Scientist: The target is sporulation protein YabP from Lachnospiraceae: MAEDFKKRGISHNISIENRNKIMITGVTDVLSFDEEGVIANTEMGILIIKGSDMHVGKLNVDDGSLSIEGEVFSLEYTDSDSSQRSRNSFLGRIFR

The starting nanobody, numbered sequentially like the target, is: DVQLVESGGGLVQPGGSLRLSCAASGRTSSIGLTGWFRQAPGKAREFVVAIEREGSTLDAVSLEGRFTISRDNAKNTVYLQINSLRPEDTAVYYCASAPAGRLVAIGDADSWDYWGQGTLVTVSS

The two are predicted to dock like this:
């Protein structure tokens, strides 16, 4: 059978409450986090979240969920090649 | 290069607490991310918790606040406080780090640059 993750029917969704709490599903990993932003791998591409006083709560790799608290300024998807190493330098500059 | 040395492992009773240390030496000013993984017998290494250069943390949800990472920059040492120990916490605990400016797939052990030798934590059943 296919992996349990695929059988759960979980898609990639984002819920934003009061611009200070974000719940994300379909997350495969976290690439960067600090008080100014979060970069996450998702089923639908790389998601860049910018804000202030950002605190990543927990990453659940089993169900692909991620919680974030902090003032949210923007969310952006960036479609990239499969090479994360070449994009690491570029995405680091985006935050700075 | 960065060298990492873990210490503080041992045998503990269920419900007990333990504090692990990860001492860094070498080019420690280049470190941007430090974290802990663990490997139970017969299993792959799994992510536990990480701390980035400005002090923000990310932890695995299954640990439910029982694992706390902290840092003493004067000693170039990162700590892992483990509370309410359970037999399933028995594992070799590894310290890992990555340089500032790299985007590391945090949950992927193969993405991290430097590793310590590991320290064994045994929780009696």

All structures and binding effects here are computed predictions, not measurements.

The first candidate combines E52S and V104I. In CDR2, Glu52 packs against target Phe33 and Asp34; in CDR3, Val104 grazes target Val30 and Leu31. Is predicted binding increased, decreased or unchanged?

Colleague: Increased, so this becomes the running best. Both new residues keep the old contacts. Removing a negative charge beside target Asp34 may help, though neither replacement is isolated.

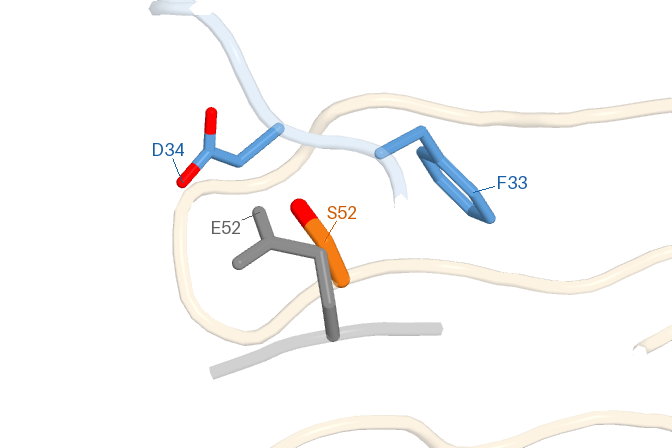
E52S beside target Phe33 and Asp34, with the old side chain gray, the new orange and target residues blue. These views use one predicted model apiece and draw its polar contacts as dashes; a bond that most other predictions lack is treated as absent in the text.

Scientist: Next come L33F and L58W. CDR1's Leu33 touches target Phe33, while CDR2's Leu58 contacts target Val30, Phe33 and Gly57 through Leu59. Does this candidate outperform the running best?

Colleague: No, it is predicted to bind far worse, with no reliable pose. Two larger rings may crowd target Phe33.

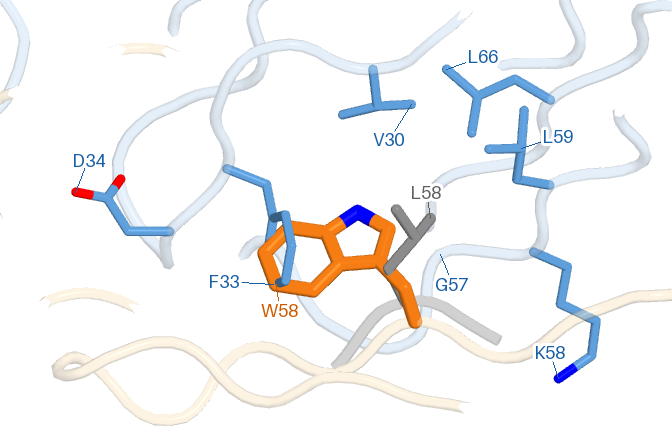
L58W near target Val30, Phe33 and Leu59, overlaid on the earlier pose.

Scientist: Ala105 in CDR3 rests against target Asp29. Does A105I strengthen or weaken the complex?

Colleague: It weakens the predicted complex, and its placement is uncertain. A bulkier hydrophobic group may suit that acidic neighbor poorly.

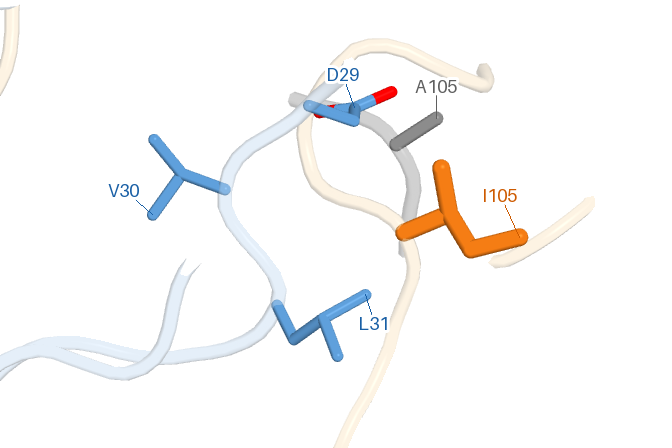
A105I with target Asp29, Val30 and Leu31.

Scientist: Take D59K with G107Y. CDR2's Asp59 makes backbone hydrogen bonds with target Gly57 and Leu59 and a salt bridge with target Lys58. CDR3's Gly107 bonds through its backbone to target Asp29. Should binding be kept, gained or lost?

Colleague: Some is likely lost, and no dependable pose emerges. Lysine could repel target Lys58, or tyrosine could be too large.

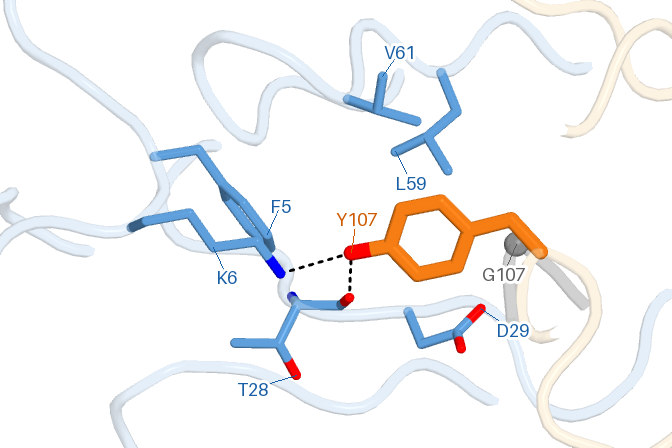
G107Y near target Asp29, Leu59 and Val61.

Scientist: Consider L103T and I106L in CDR3. Leu103 contacts target Leu31 and Leu91. Ile106 lies against target Val30 and Phe33, its backbone bonding to Asp29 and Val30. How would you classify the effect?

Colleague: Predicted binding is greatly decreased, with the pose unresolved. Threonine offers less hydrophobic surface and leucine branches differently, so both contacts could suffer.

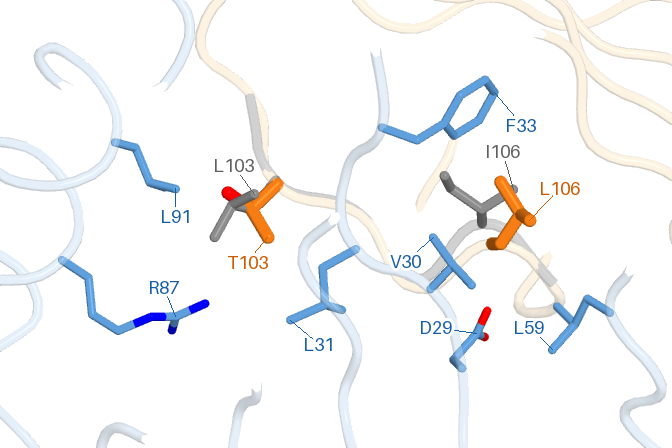
L103T and I106L near target Val30, Leu31, Phe33 and Leu91, overlaid on the earlier pose.

Scientist: In CDR2, Ser52 touches target Phe33 and Asp34, and Glu54 touches target Glu35. Does S52Y with E54N beat the running best?

Colleague: No, the prediction is much poorer and gives no trustworthy pose. Tyrosine may not fit where serine sits; asparagine's share is unknown.

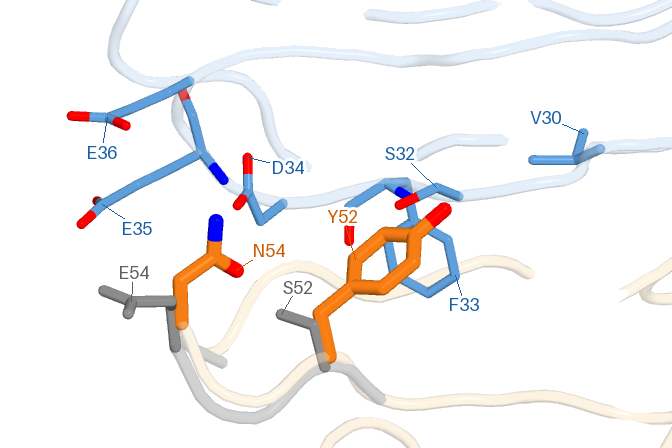
S52Y and E54N near target Phe33, Asp34 and Glu35, overlaid on the earlier pose.

Scientist: S52R replaces that same serine, while I104V restores valine where isoleucine grazes target Val30 and Leu31. Is the complex stronger or weaker?

Colleague: Weaker, as modelled. Val104 still grazes both, but Arg52 keeps only target Phe33, forming no salt bridge with Asp34. Binder Ser56 and Thr57 lose hydrogen bonds to the target backbone, so arginine may displace CDR2, although the reversion could contribute.

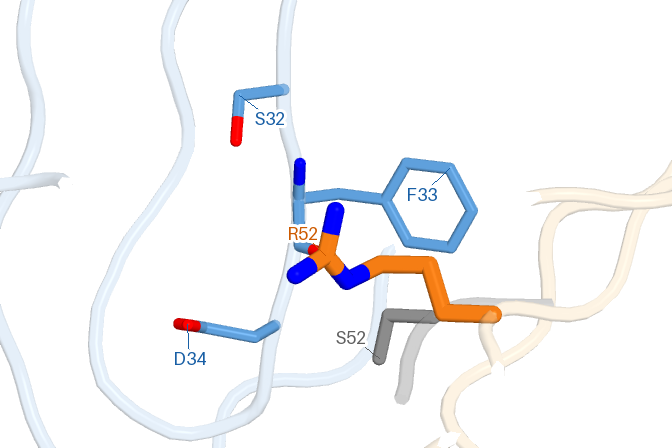
S52R with target Ser32, Phe33 and Asp34.

Scientist: L58A alone shortens the leucine lying against target Val30, Phe33 and Gly57 through Leu59. Do you expect it to keep, gain or lose binding?

Colleague: To lose binding, with no well-defined pose. Alanine probably leaves this largely hydrophobic patch underfilled.

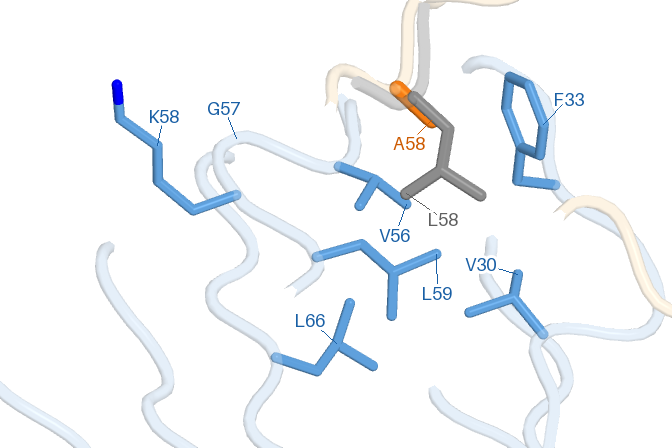
L58A near target Val30, Phe33 and Leu59.

Scientist: Now L103T appears alone, replacing the leucine against target Leu31 and Leu91. Is binding increased, decreased or unchanged?

Colleague: Decreased in the prediction, and the pose is uncertain. A short polar side chain probably covers those leucines poorly. The drop is smaller than with I106L included, suggesting that replacement has its own cost.

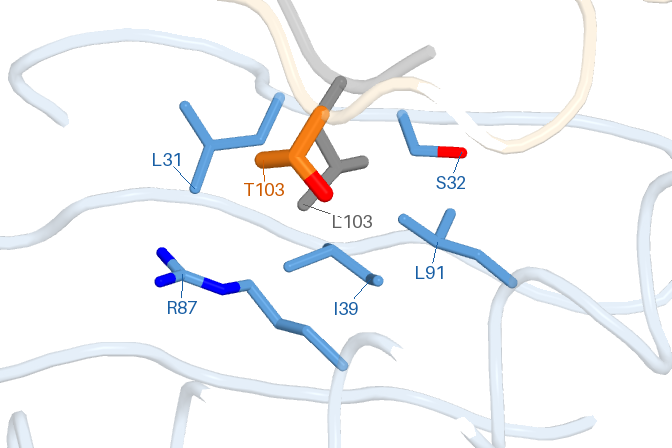
L103T near target Leu31 and Leu91.

Scientist: Gly107 offers target Asp29 only a backbone hydrogen bond. Does G107T outperform the running best?

Colleague: Yes, by a large predicted margin, and it is carried forward. Thr107 keeps that bond, adds another to Asp29, and packs against target Asp29 and Val61, while binder Ala105 loosens its contact with Asp29. Threonine's hydroxyl and methyl seem well matched to these acidic and hydrophobic neighbors.

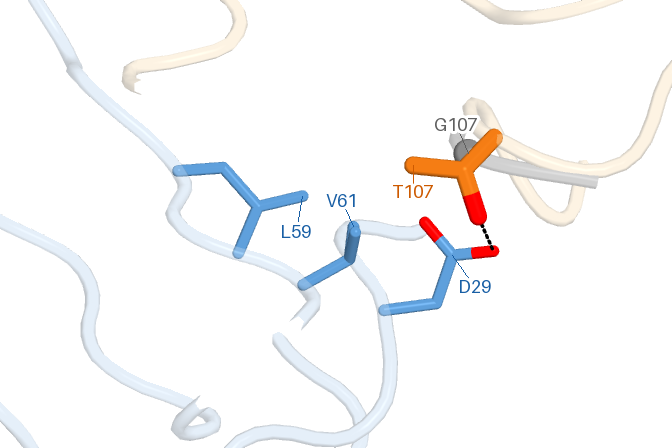
G107T with target Asp29, Leu59 and Val61.

Scientist: Next are E54S and A100R. Glu54 touches target Glu35 and sits near the like-charged Asp34; CDR3's Ala100 has no stable target contact. Does the pair strengthen or weaken the complex?

Colleague: It strengthens the modelled complex and becomes the running best. Ser54 hydrogen-bonds to target Glu35's backbone, and binder Ser56 and Thr57 gain contacts with target His55. Arg100 finds no steady partner. Reduced repulsion is plausible, but either replacement could contribute.

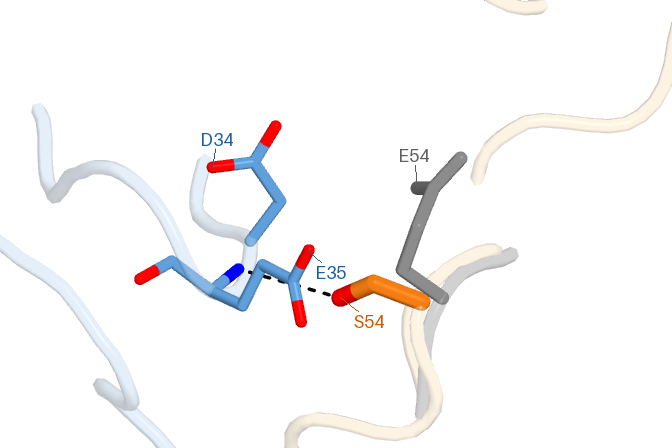
E54S with target Asp34 and Glu35.

Scientist: S54V and L58I replace the serine bonded to target Glu35 and the leucine against target Val30, Phe33, Gly57 and Lys58. Is binding kept, gained or lost?

Colleague: Much is likely lost. Val54 hardly reaches Glu35, and Ile58 trades target Gly57 and Lys58 for Val56 and Leu59. Binder Ala50, Ser52 and Ser56 also lose contacts, suggesting that the missing hydroxyl or altered branching shifts CDR2.

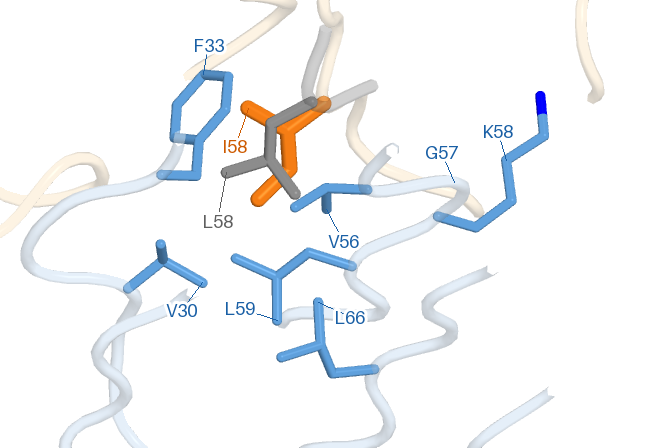
L58I near target Val30, Phe33, Val56 and Leu59.

Scientist: CDR2's Ala50 and Ser52 both touch target Phe33, and the serine also touches Asp34. How do you classify A50Y with S52M?

Colleague: Predicted binding is sharply decreased, without a reliable pose. There may be too little room around target Phe33 for these larger residues.

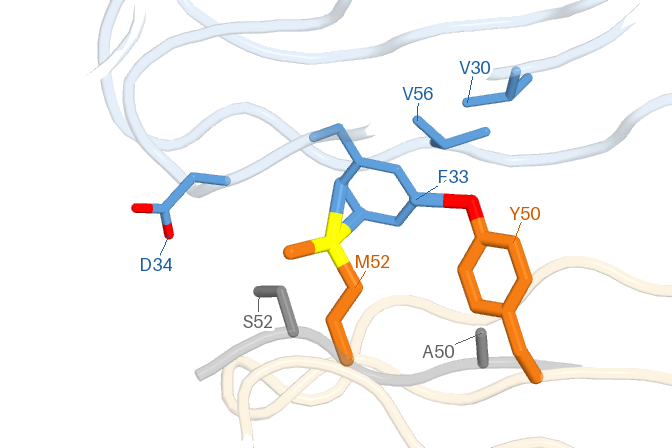
A50Y and S52M near target Phe33 and Asp34.

Scientist: Thr107 bonds twice to target Asp29 and touches target Val61. Is T107I an improvement on the running best?

Colleague: No, it underperforms in the prediction. Ile107 keeps the packing and backbone bond but loses the side-chain hydrogen bond, which points to the value of threonine's hydroxyl.

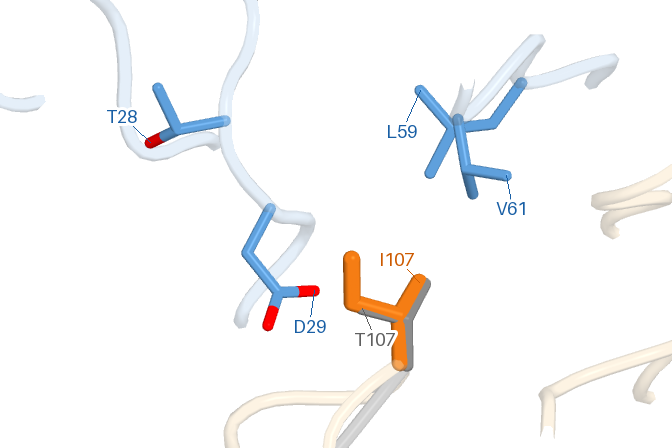
T107I near target Asp29 and Val61.

Scientist: Consider T57L with I106Y. Thr57 pairs its backbone with target His55 and Gly57. Ile106 bonds to target Asp29 and Val30 and packs against Val30 and Phe33. Stronger or weaker?

Colleague: Far weaker, by prediction. Leu57 loses its backbone pairing. Tyr106 keeps its bonds and additionally reaches target Leu31 and Ser32, but binder Leu33 and Ala50 lose target Phe33. The ring may push its neighbors away, though T57L could also be responsible.

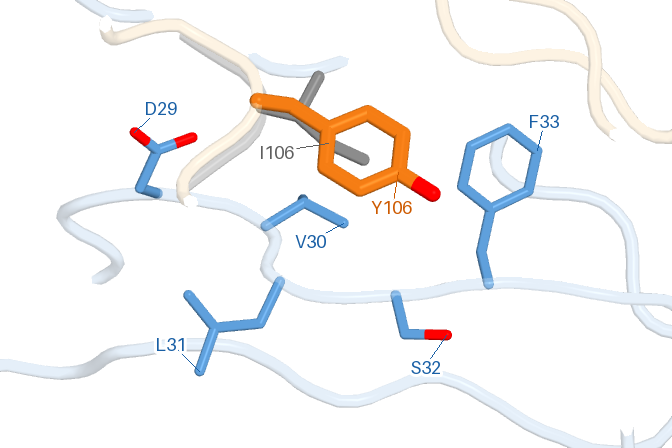
I106Y with target Asp29 through Phe33.

Scientist: L58F and D59Y replace the leucine against target Val30, Phe33, Gly57 and Lys58, and the aspartate paired with the backbone of target Gly57 and Leu59. Should binding hold, rise or fall?

Colleague: It is expected to fall steeply. Phe58 shifts toward target Val56 and Leu59, Tyr59 only brushes the strand, and both it and binder Thr57 lose their backbone bonds. The rings probably disrupt strand pairing.

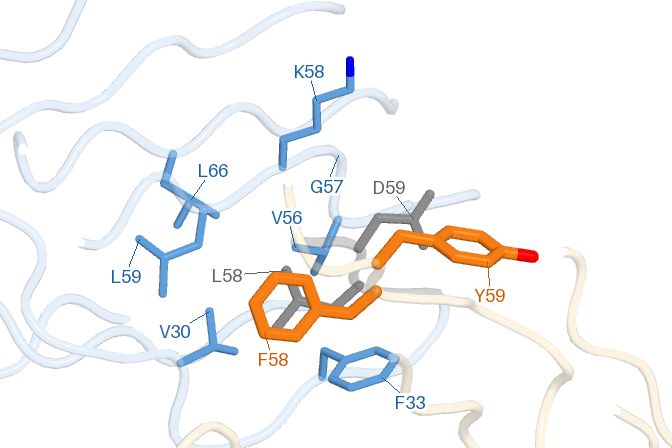
L58F and D59Y near target Phe33 and Val56 through Leu59.

Scientist: L58M replaces that same leucine, alongside G101D at a CDR3 glycine with no lasting target contact. Is binding increased, decreased or unchanged?

Colleague: Decreased, computationally. Met58 also shifts toward target Val56 and Leu59, while Asp101 skims target Asn88 and Leu91. Binder Thr57 exchanges its bonds to target His55 and Gly57 for one to Val56, so altered strand pairing may be the cost.

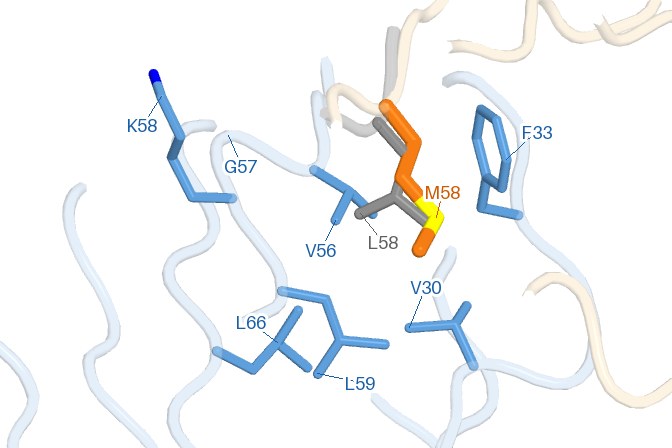
L58M near target Val30, Phe33, Val56 and Leu59.

Scientist: CDR2's Ser56 touches target Phe33, Asp34 and His55 and bonds to the backbone of Glu35 and Met54. Ala105 now grazes target Asp29 through Leu31. Does S56R with A105M outperform the running best?

Colleague: No, predicted binding is worse. Arg56 gains a salt bridge with target Asp53, and Met105 packs against target Asp29, Leu31 and Asn41. However, binder positions 54 and 56 both lose their bonds to target Glu35, which may outweigh those gains.

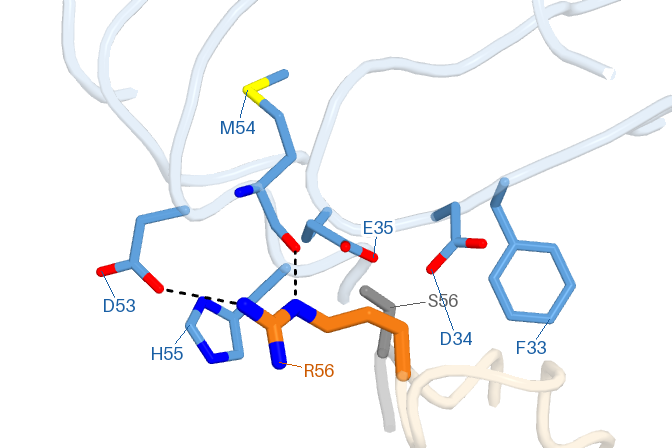
S56R near target Glu35, Asp53, Met54 and His55.

Scientist: In CDR2, Ile51 grazes target Phe33, and Thr57 pairs with target His55 and Gly57. Does I51V with T57Y strengthen or weaken the complex?

Colleague: Neither; predicted binding is about the same, so the running best stays. Val51 still grazes Phe33, while Tyr57 keeps both backbone bonds and adds contact with target Val56. Preserved pairing may explain the tolerance.

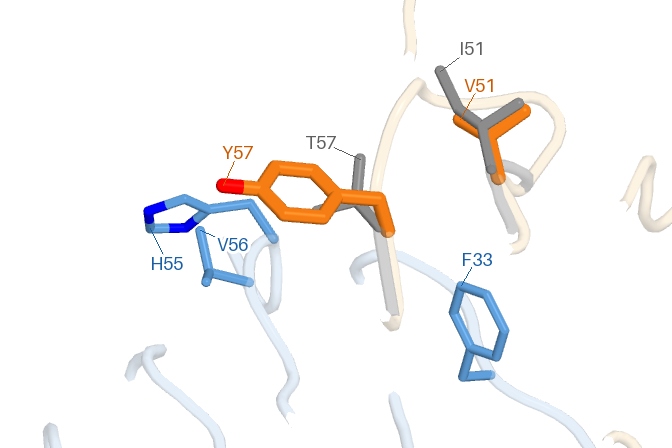
I51V and T57Y with target Phe33, His55 and Val56.

Scientist: Which design is best overall?

Colleague: The one carrying E52S, E54S, A100R, V104I and G107T. It has a confidently modelled interface and is predicted to bind far better than the start: DVQLVESGGGLVQPGGSLRLSCAASGRTSSIGLTGWFRQAPGKAREFVVAISRSGSTLDAVSLEGRFTISRDNAKNTVYLQINSLRPEDTAVYYCASAPRGRLIAITDADSWDYWGQGTLVTVSS

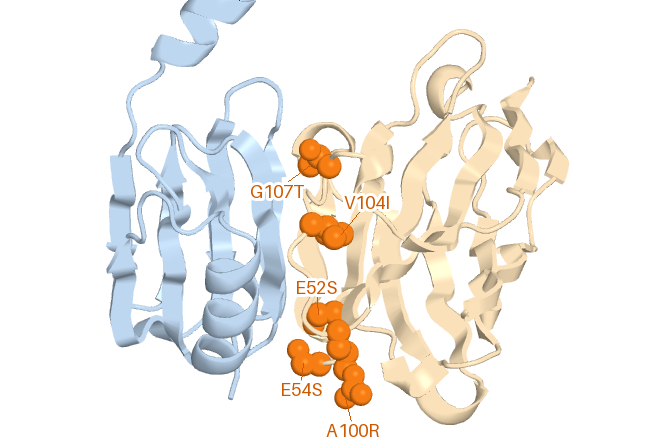
The final complex, target pale blue and binder pale orange, with side chains that differ from the start as orange spheres.

Scientist: What does this target want from a binder?

Colleague: The predictions favor backbone pairing along two target strands: binder positions 57, 59 and 61 with target His55, Gly57 and Leu59, and positions 104, 106 and 107 with target Asp29 through Leu31.

They also favor aliphatic packing, with binder Leu33, Ala50, Leu58 and Ile106 around target Phe33, and binder Leu103 against target Leu31 and Leu91. Small hydroxyl side chains suit the acidic edges: serines at 52, 54 and 56 near target Asp34 and Glu35, and especially Thr107 at target Asp29.

They argue against shrinking Leu58 or Leu103, enlarging Ala105, or removing Thr107's hydroxyl. With less certainty, since those replacements come in pairs, they disfavor added bulk around target Phe33, acidic residues facing target Asp34, and new side-chain contacts made at the expense of hydrogen bonds to the target backbone.